Client: The target is an anti-sigma factor antagonist from Alphaproteobacteria: MMESQTIGEMRVLSLTGRLDSINAAEMEAAIVAEIREGAVRLVLDCSGLTYVSSAGLRVFLVVAKRMREIGGRVILAGLAPSVKEVFAISGFLQILTVCETRDDAIAMYEQEAAR

The starting antibody Fv, numbered sequentially along each chain, is: VH: EVQLVESGGGLVQPGGSLKLSCAASGFTFSSYFMNWVRQAPGKGLEWVARILAKILDYDTYYADSVKDRFTISRDDSKNTAYLQMNNLKTEDTAVYYCARLPWGNPNVPAYWGQGTLVTVSS VL: QTVVTQEPSLTVSPGGTVTLTCGSSTGDVDEFYSANWVQQKPGQAPRGLIGSTNKRNSGTPARFSGSLLGGKAALTLSGVQPEDEAEYYCLLVGFEDYVFGGGTKLTVL

This is the structural model for those sequences.
């Protein structure tokens, strides 16, 4: 499940439950739709995610590549320890920007804007 | 010290089957993806198959050239990866290497076994 | 299907500098790929040199360095030694892509 919120120039998407082969395509499509609406500063709040499969990991890769293509950025926040381990073992922590909380991700964007 | 030791190679006729084993030591095997890579005589390296860790449900991936004929598997309790090869063809003749390749845990060095020779000949 | 392209052969004098490149048929090699470099000497098993594009493996001499350069992965040898004569394979690893290049035969003369 995904919920959307706009904070200033940032779009914050809250992801909840499981992200697996059953729902990965629907989740990807929902996030891509937000990007097409002009979300160039994207935060994925993952604090509600309990599980991510290899199919679910692909969603984050696709989103990161799309954001780069439009000159935007995505920051992930709030990975539970078990989900963070999946990202670590898969090498995704090397290619994705991850913060501990969604407030940290928002602050990072605010610091960049003040420059 | 990381070690990977392949076994189970040999001579087989076309259409036959073999099962390769890769015994691993010196690292927490269950935390790593495992791969098979082959090298035909006088040719370059070709990736064959990958199996993910338990936390990723042991998902498997195959090169198109071996899909539906080869099956990669693992037994974490024995620190061993396997490659079941069915319906072998002469073009499957190669040295088969077990490898812990870099992706899956960044900054982890790639490690290779010494290889096991599979010859498919009538 | 993704094709990874390397120079078939290169020659360098001892003490010289050479750069091997690794390109993808699908576009630029970028931060979403891990470029890995593997050395193989005649009659030997492959040996990993560089992982994660620019991280030397334990035991890899400092004269080997990895980078991204002009949309390609690059392996630079500075101060080449005679024992560096070998075949060098690039492996491009993305989430779904595990593709070896054809290899570069490096001759040290």
């Amino acid at each position: 499940m995904m919920e959307s919120q706009t904070i200033g120039e940032m779009r914050v998407l809250s992801l909840t439950g499981r992200l697996d082969s059953i729902n990965a395509a629907e989740m990807e499509a929902a996030i891509v739709a937000e990007i097409r609406e002009g979300a160039v500063r994207l935060v994925l709040d993952c604090s509600g995610l309990t599980y991510v499969s290899s199919a679910g990991l692909r969603v984050f890769l696709v989103v990161a590549k799309r954001m780069r293509e439009i000159g935007g950025r995505v920051i992930l926040a709030g990975l539970a320890p078990s989900v963070k381990e999946v990202f670590a073992i898969s090498g995704f922590l090397q290619i994705l920007t991850v913060c501990e909380t969604r407030d940290d991700a928002i602050a990072m964007y605010e610091q960049e804007a003040a420059r | 010290e990381v070690q990977l030791v392949e076994s189970g190679g040999g001579l087989v006729q076309p259409g036959g089957s073999l099962k390769l084993s890769c015994a691993a030591s010196g690292f927490t095997f269950s935390s790593y993806f495992m791969n098979w890579v082959r090298q035909a005589p006088g040719k370059g390296l070709e990736w064959v198959a990958r199996i993910l860790a338990k936390i990723l449900d042991y998902d498997t991936y195959y090169a198109d050239s071996v899909k539906d004929r080869f099956t990669i598997s693992r037994d974490d309790s024995k620190n061993t990866a396997y490659l079941q090869m069915n319906n072998l063809k002469t073009e499957d003749t190669a040295v088969y290497y077990c490898a812990r390749l870099p992706w899956g845990n960044p900054n982890v060095p790639a490690y290779w076994g010494q290889g096991t020779l599979v010859t498919v000949s009538s | 299907q993704t094709v990874v392209t390397q120079e078939p052969s290169l020659t360098v004098s001892p003490g010289g500098t050479v750069t091997l490149t690794c390109g993808s048929s699908t576009g630029d090699v970028d931060e979403f790929y891990s470029a890995n470099w593997v050395q193989q000497k005649p009659g030997q098993a492959p040996r990993g040199l560089i992982g994660s594009t620019n991280k030397r493996n334990s035991g890899t001499p400092a004269r080997f360095s990895g980078s991204l350069l002009g949309g390609k992965a690059a392996l630079t040898l500075s101060g080449v030694q005679p024992e560096d004569e070998a075949e060098y394979y690039c492996l491009l690893v993305g989430f779904e892509d595990y593709v070896f290049g054809g290899g570069t035969k490096l001759t040290v003369l």

How does it sit?

Consultant: Every structure and outcome here is computed, and none is measured. Heavy Ile55, Leu56 and Trp103 cover the target's stretch from Glu85 to Phe92, with heavy Pro106 against target Gln94. Heavy Asp57 hydrogen-bonds to target Tyr51, and heavy Asp59 and Tyr61 to target Ser54. Light Phe32 and Phe95 both meet target Leu61. Salt bridges join light Asp30 and Glu31 to target Arg68, and light Glu96 to target Arg58.

Client: Do heavy p.Trp103Asp and p.Asn107Asp compromise recognition of the target?

Consultant: Yes, predicted recognition suffers badly. Heavy Trp103 rests on target Ser90 and Phe92, while heavy Asn107 has no stable contact. The variant has no reliable pose; charge may suit that partly nonpolar surface poorly.

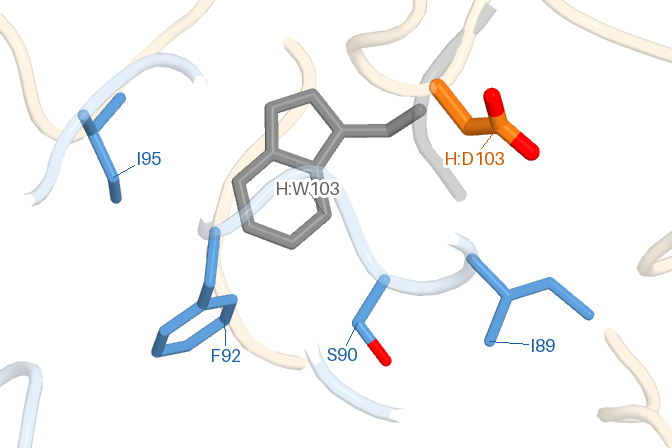
Heavy p.Trp103Asp on the earlier pose near target Ser90 and Phe92, with the old side chain gray, the new orange and target residues blue. The close-ups each come from a single predicted structure, whose polar contacts are dashed; the description keeps to bonds found in a majority of the models.

Client: If built, would heavy p.Ser31Asp with light p.Glu96Asp beat the current lead?

Consultant: Probably not; it would fall short, and its placement is uncertain. Heavy Ser31 only grazes target Ile89. At light 96, aspartate keeps the charge but may be too short to reach target Arg58.

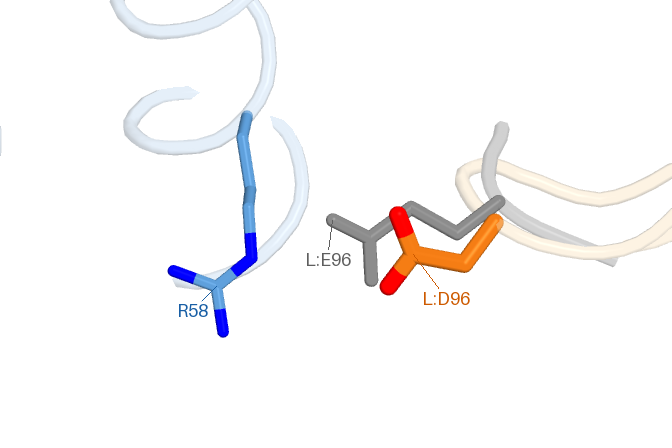
Light p.Glu96Asp on the earlier pose, beside target Arg58.

Client: Predict how heavy p.Asp57Tyr with light p.Phe32Ile shifts affinity.

Consultant: Downward; affinity likely drops steeply, with no dependable pose. The substitutions may cost both the hydrogen bond to target Tyr51 and the ring's broad packing across target Leu61, Ala64, Lys65 and Arg68.

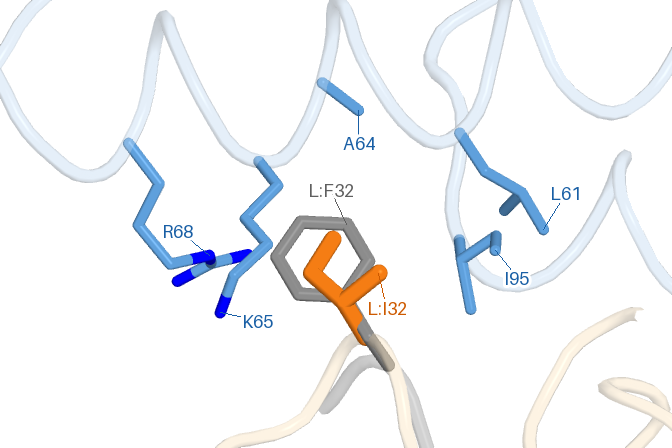
Light p.Phe32Ile beside target Leu61, Ala64, Lys65 and Arg68.

Client: Do heavy p.Leu56Trp, p.Asp59Tyr and p.Asn105Leu compromise recognition?

Consultant: Yes, severely, in a prediction that settles on no pose. Heavy Leu56 touches target Val86, heavy Asp59 bonds to target Ser54, and heavy Asn105 skims target Ala88 and Ile89. Two added rings may crowd the site.

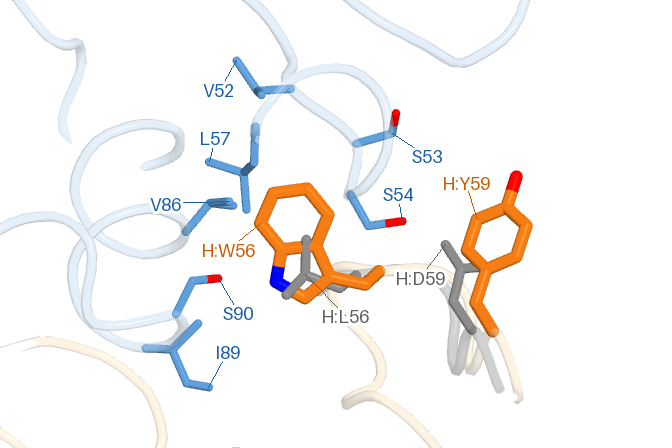
Heavy p.Leu56Trp and p.Asp59Tyr on the earlier pose, near target Ser54 and Val86.

Client: Is a design with heavy p.Phe33Val and p.Trp103Ser predicted to beat the current lead?

Consultant: Probably not; it would fall far short. Heavy Phe33 brushes target Ile89 and Ser90, and heavy Trp103 also meets that serine. Removing both rings may leave too little packing, though the new contacts are uncertain.

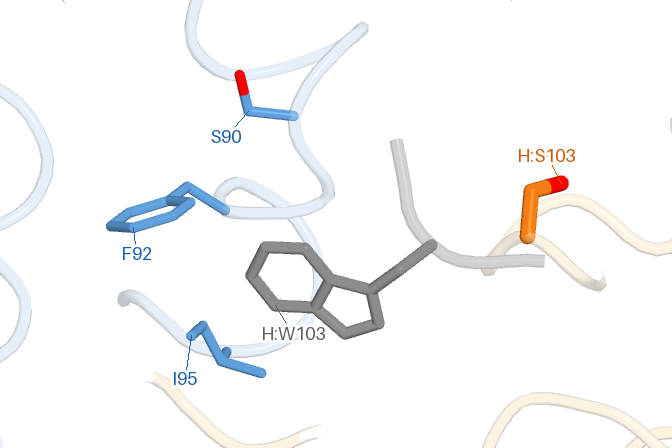
Heavy p.Trp103Ser on the earlier pose, near target Ser90 and Phe92.

Client: Which way do heavy p.Ile55Leu and p.Pro109Asn move predicted affinity?

Consultant: Upward; affinity likely rises, and this becomes the current lead. Heavy Leu55 keeps target Glu85 and Ile89 but releases Val86, while heavy Phe33 gains packing against target Ser90. Heavy 109 makes no stable contact either way. The loops may seat better, but neither substitution earns sole credit.

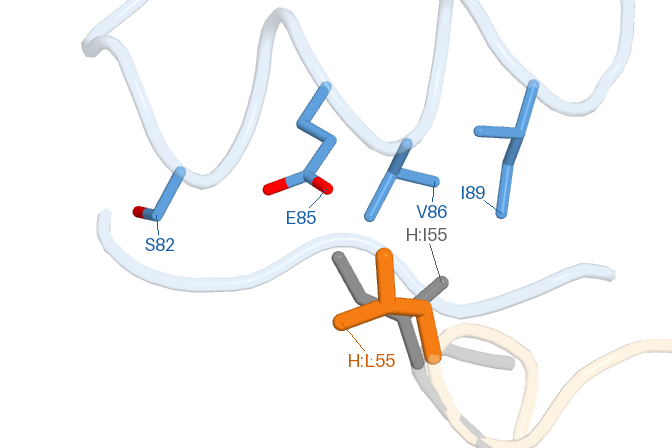
Heavy p.Ile55Leu beside target Glu85, Val86 and Ile89.

Client: Is recognition compromised by light p.Glu31Tyr and p.Phe32Tyr?

Consultant: Yes, a large loss is predicted, without a trustworthy pose. Tyrosine cannot replace the salt bridge to target Arg68, and an extra hydroxyl at light 32 may fit poorly against the helix bearing target Leu61.

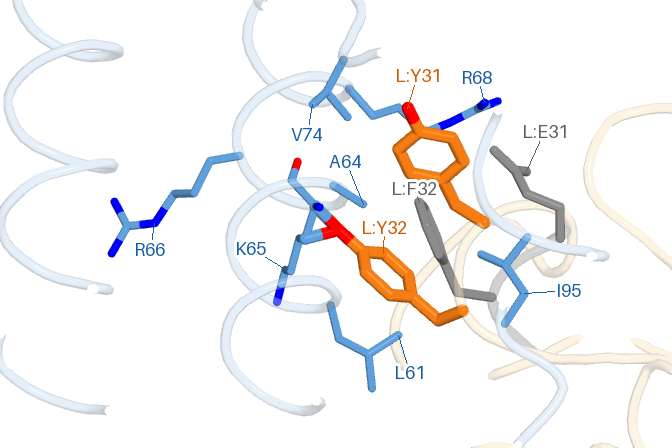
Light p.Glu31Tyr and p.Phe32Tyr near target Leu61, Lys65 and Arg68.

Client: Assuming heavy p.Trp103Asn were built with light p.Tyr33Asn and p.Asn54Ser, would it beat the current lead?

Consultant: Most likely, yes, and all three carry forward. Heavy 103 trades packing against target Ser90, Gly91 and Phe92 for a hydrogen bond to target Ile89's backbone, which an amide can readily make. Neither light position contacts the target steadily, before or after, though indirect effects are possible.

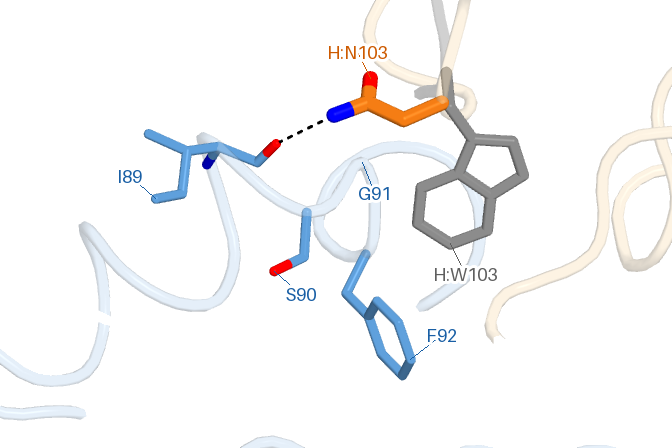
Heavy p.Trp103Asn beside target Ile89, Ser90, Gly91 and Phe92.

Client: Predict the affinity shift for light p.Glu31Phe and p.Phe32Arg.

Consultant: Downward, likely by a lot, with no clear placement. In the current lead, both residues touch target Arg68 and Ile95. Removing the acid and adding a positive charge could turn attraction to that arginine into repulsion.

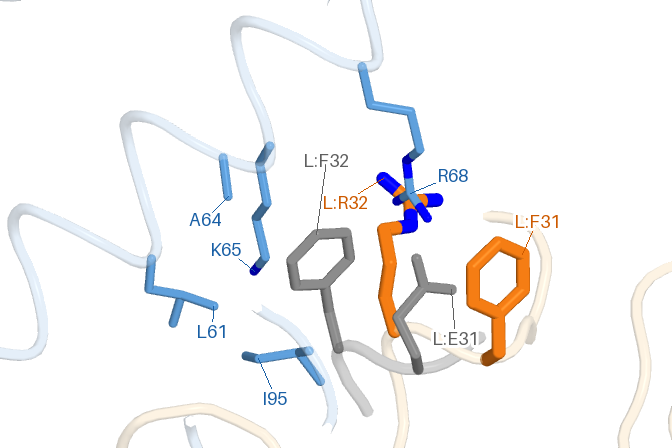
Light p.Glu31Phe and p.Phe32Arg on the earlier pose, near target Arg68 and Ile95.

Client: Do heavy p.Phe33Val and p.Pro106Tyr compromise recognition?

Consultant: Yes, modelled recognition is much poorer. Heavy 33 loses target Ile89 and Ser90, and heavy 106 moves from target Gln94 to Ala88 and Ile89. As the pose shifts, heavy Leu56 leaves target Ser54 and Val86 for Ser90, and heavy Asn105 loses a hydrogen bond to target Ala88's backbone. The new contacts apparently cannot compensate.

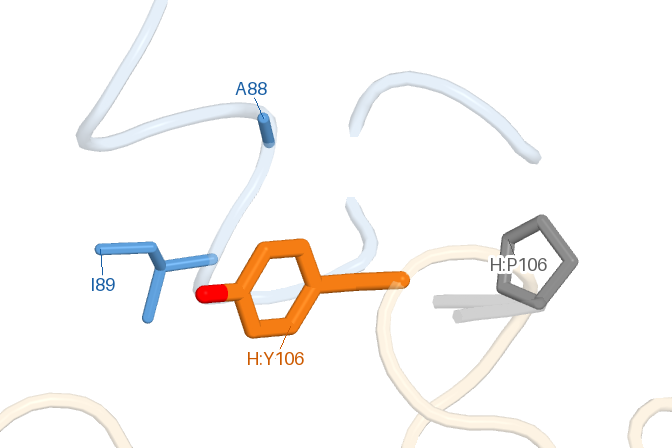
Heavy p.Pro106Tyr near target Ala88 and Ile89, with the old binder overlaid on the new pose.

Client: Would light p.Asp30Gln with p.Glu31Val outdo the current lead?

Consultant: Probably not; it would trail far behind. Both salt bridges to target Arg68 vanish, along with light 31's packing against target Ile95. The antibody sits differently, with neither new residue engaged, suggesting that the acids help orient it.

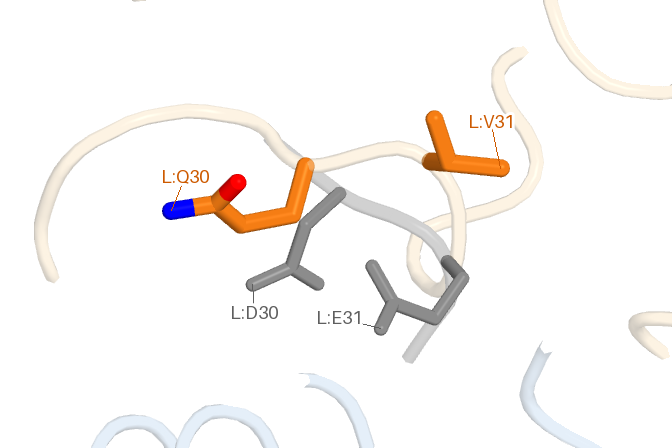
Light p.Asp30Gln and p.Glu31Val, with the old binder overlaid on the new pose and no target residue near enough to draw.

Client: Where do heavy p.Leu55Val and p.Leu56Lys, plus light p.Asp30Gly, send computed affinity?

Consultant: Downward; it likely falls sharply, and the pose is unresolved. Valine offers less reach toward target Glu85 and Ile89, lysine brings charge toward nonpolar target Val86, and glycine cannot bridge to target Arg68. Any could contribute.

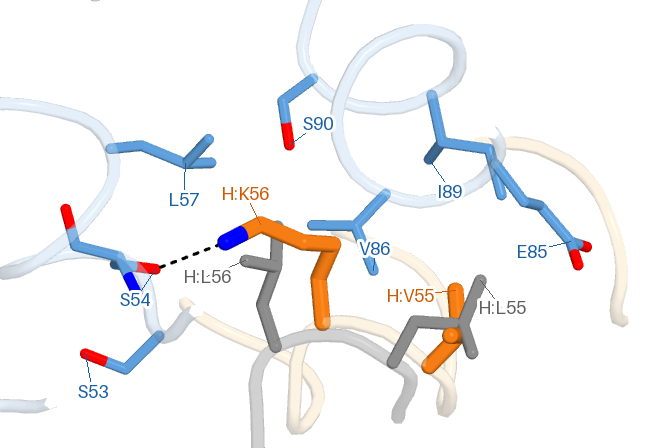
Heavy p.Leu55Val and p.Leu56Lys near target Glu85, Val86 and Ile89.

Client: Does heavy p.Leu52Glu with light p.Glu96Gln impair recognition?

Consultant: Yes, the expected loss is large, and no convincing pose emerges. Heavy Leu52 hardly reaches target Ser54, so its contacts explain little. Neutral glutamine forfeits the salt bridge to target Arg58, a plausible cost.

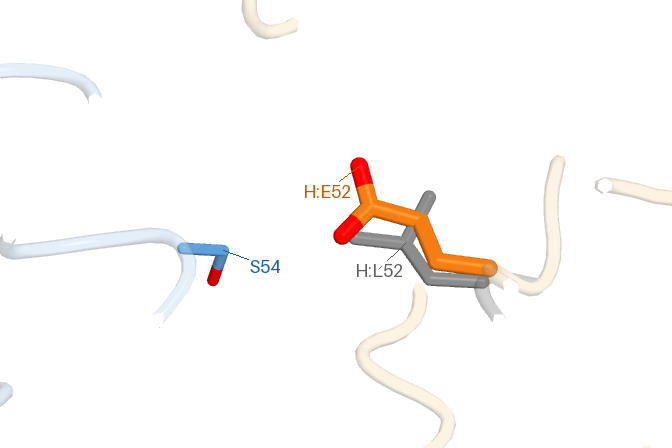
Heavy p.Leu52Glu on the earlier pose, beside target Ser54.

Client: If built, would heavy p.Asn103Tyr with p.Gly104Tyr beat the current lead?

Consultant: Most likely, yes, so both are kept. Heavy 103 exchanges its backbone hydrogen bond for packing against target Ser90. Where glycine merely skims target Gly91 and Gln94, heavy Tyr104 lies against target Gly91, Phe92 and Ile95, probably covering spare nonpolar surface. Heavy Asn105 also gains target Gly91, and light Phe95 regains target Arg58 and Leu61.

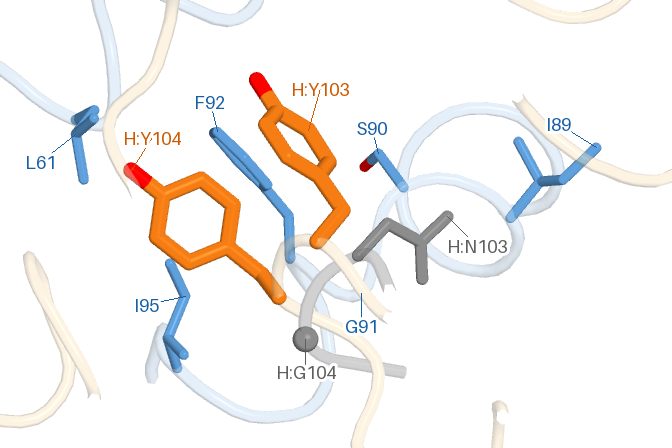
Heavy p.Asn103Tyr and p.Gly104Tyr near target Ser90, Gly91, Phe92 and Ile95.

Client: Predict the direction for heavy p.Tyr104Lys with light p.Phe95Trp.

Consultant: Downward; affinity likely plunges, leaving the pose in doubt. Lysine puts charge where a ring meets target Phe92 and Ile95. Tryptophan may be too bulky for light Phe95's place among target Ser54, Leu57, Arg58, Leu61 and Phe92.

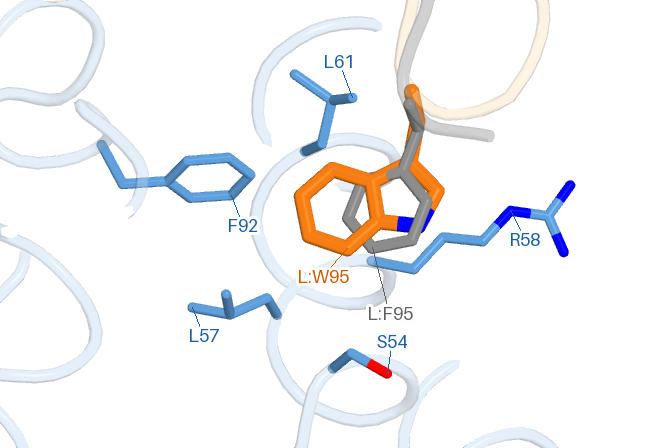
Light p.Phe95Trp on the earlier pose, near target Leu57, Arg58, Leu61 and Phe92.

Client: Do heavy p.Ser31Gly and p.Tyr104Arg compromise recognition?

Consultant: Yes, predicted recognition is far weaker, with no reliable placement. Heavy Ser31 only brushes target Ile89, so I suspect the charged arginine beside target Phe92 and Ile95, although glycine could also loosen its loop.

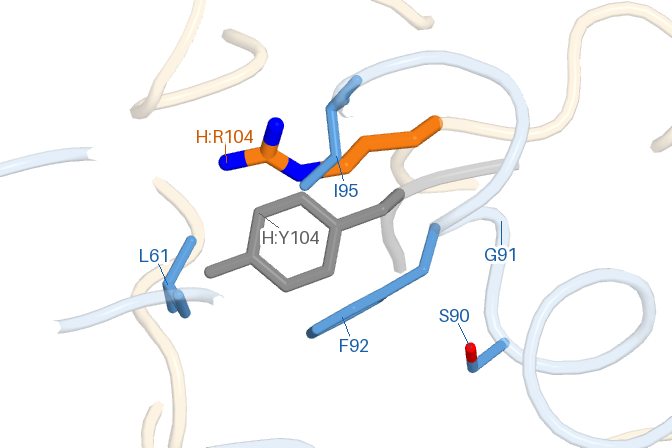
Heavy p.Tyr104Arg on the earlier pose, near target Phe92 and Ile95.

Client: Would heavy p.Asp57Gly with p.Tyr104Phe be expected to surpass the current lead?

Consultant: Probably not; it would fall short. Heavy Phe104 keeps tyrosine's partners, adding target Leu61 and a backbone-to-backbone hydrogen bond with target Ser90. But heavy 57 loses its bond to target Tyr51, while heavy Phe33, light Glu31 and light Phe95 lose target Ile89, Ile95 and Phe92 respectively. Those losses may outweigh the gains.

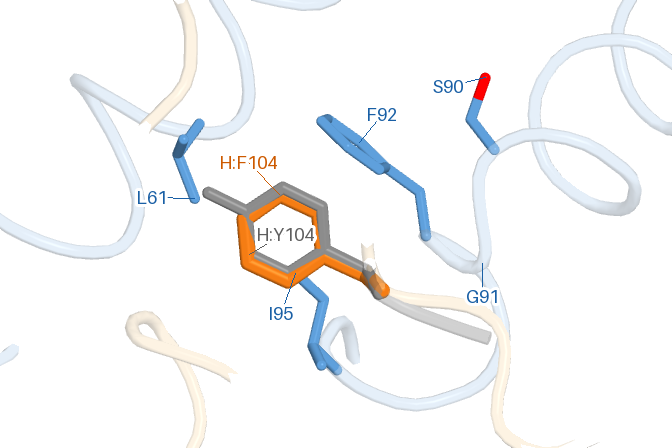
Heavy p.Tyr104Phe near target Leu61, Ser90, Phe92 and Ile95.

Client: Which design is best overall?

Consultant: The one carrying heavy p.Ile55Leu, p.Trp103Tyr, p.Gly104Tyr and p.Pro109Asn, with light p.Tyr33Asn and p.Asn54Ser. It has a confidently modelled interface and is predicted to bind far better than the start: VH: EVQLVESGGGLVQPGGSLKLSCAASGFTFSSYFMNWVRQAPGKGLEWVARILAKLLDYDTYYADSVKDRFTISRDDSKNTAYLQMNNLKTEDTAVYYCARLPYYNPNVNAYWGQGTLVTVSS VL: QTVVTQEPSLTVSPGGTVTLTCGSSTGDVDEFNSANWVQQKPGQAPRGLIGSTSKRNSGTPARFSGSLLGGKAALTLSGVQPEDEAEYYCLLVGFEDYVFGGGTKLTVL

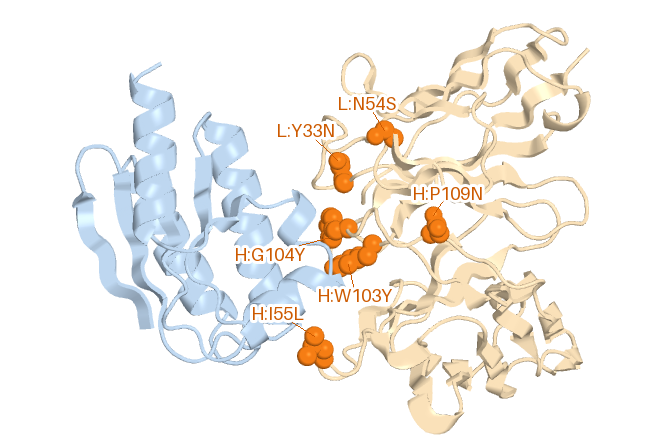
The whole complex, with the target pale blue, the binder pale orange and side chains that differ from the start as orange spheres.

Client: What does this target want from a binder?

Consultant: The predictions favor nonpolar and aromatic cover from target Val86 to Ile95: leucines at heavy 55 and 56, phenylalanine at heavy 33, and tyrosines at heavy 103 and 104, though asparagine also serves at 103. They favor phenylalanines at light 32 and 95 around target Leu61, light Asp30 and Glu31 facing target Arg68, and light Glu96 reaching target Arg58. Heavy Asp57, Asp59 and Tyr61 supply hydrogen bonds to target Tyr51 and Ser54.

Because the substitutions come in groups, rules for single positions remain inferences. Still, the predictions discourage charge at heavy 56, 103 or 104, removing or shortening those light-chain acids, shrinking heavy Phe33, and replacing either light-chain phenylalanine, even with another aromatic residue.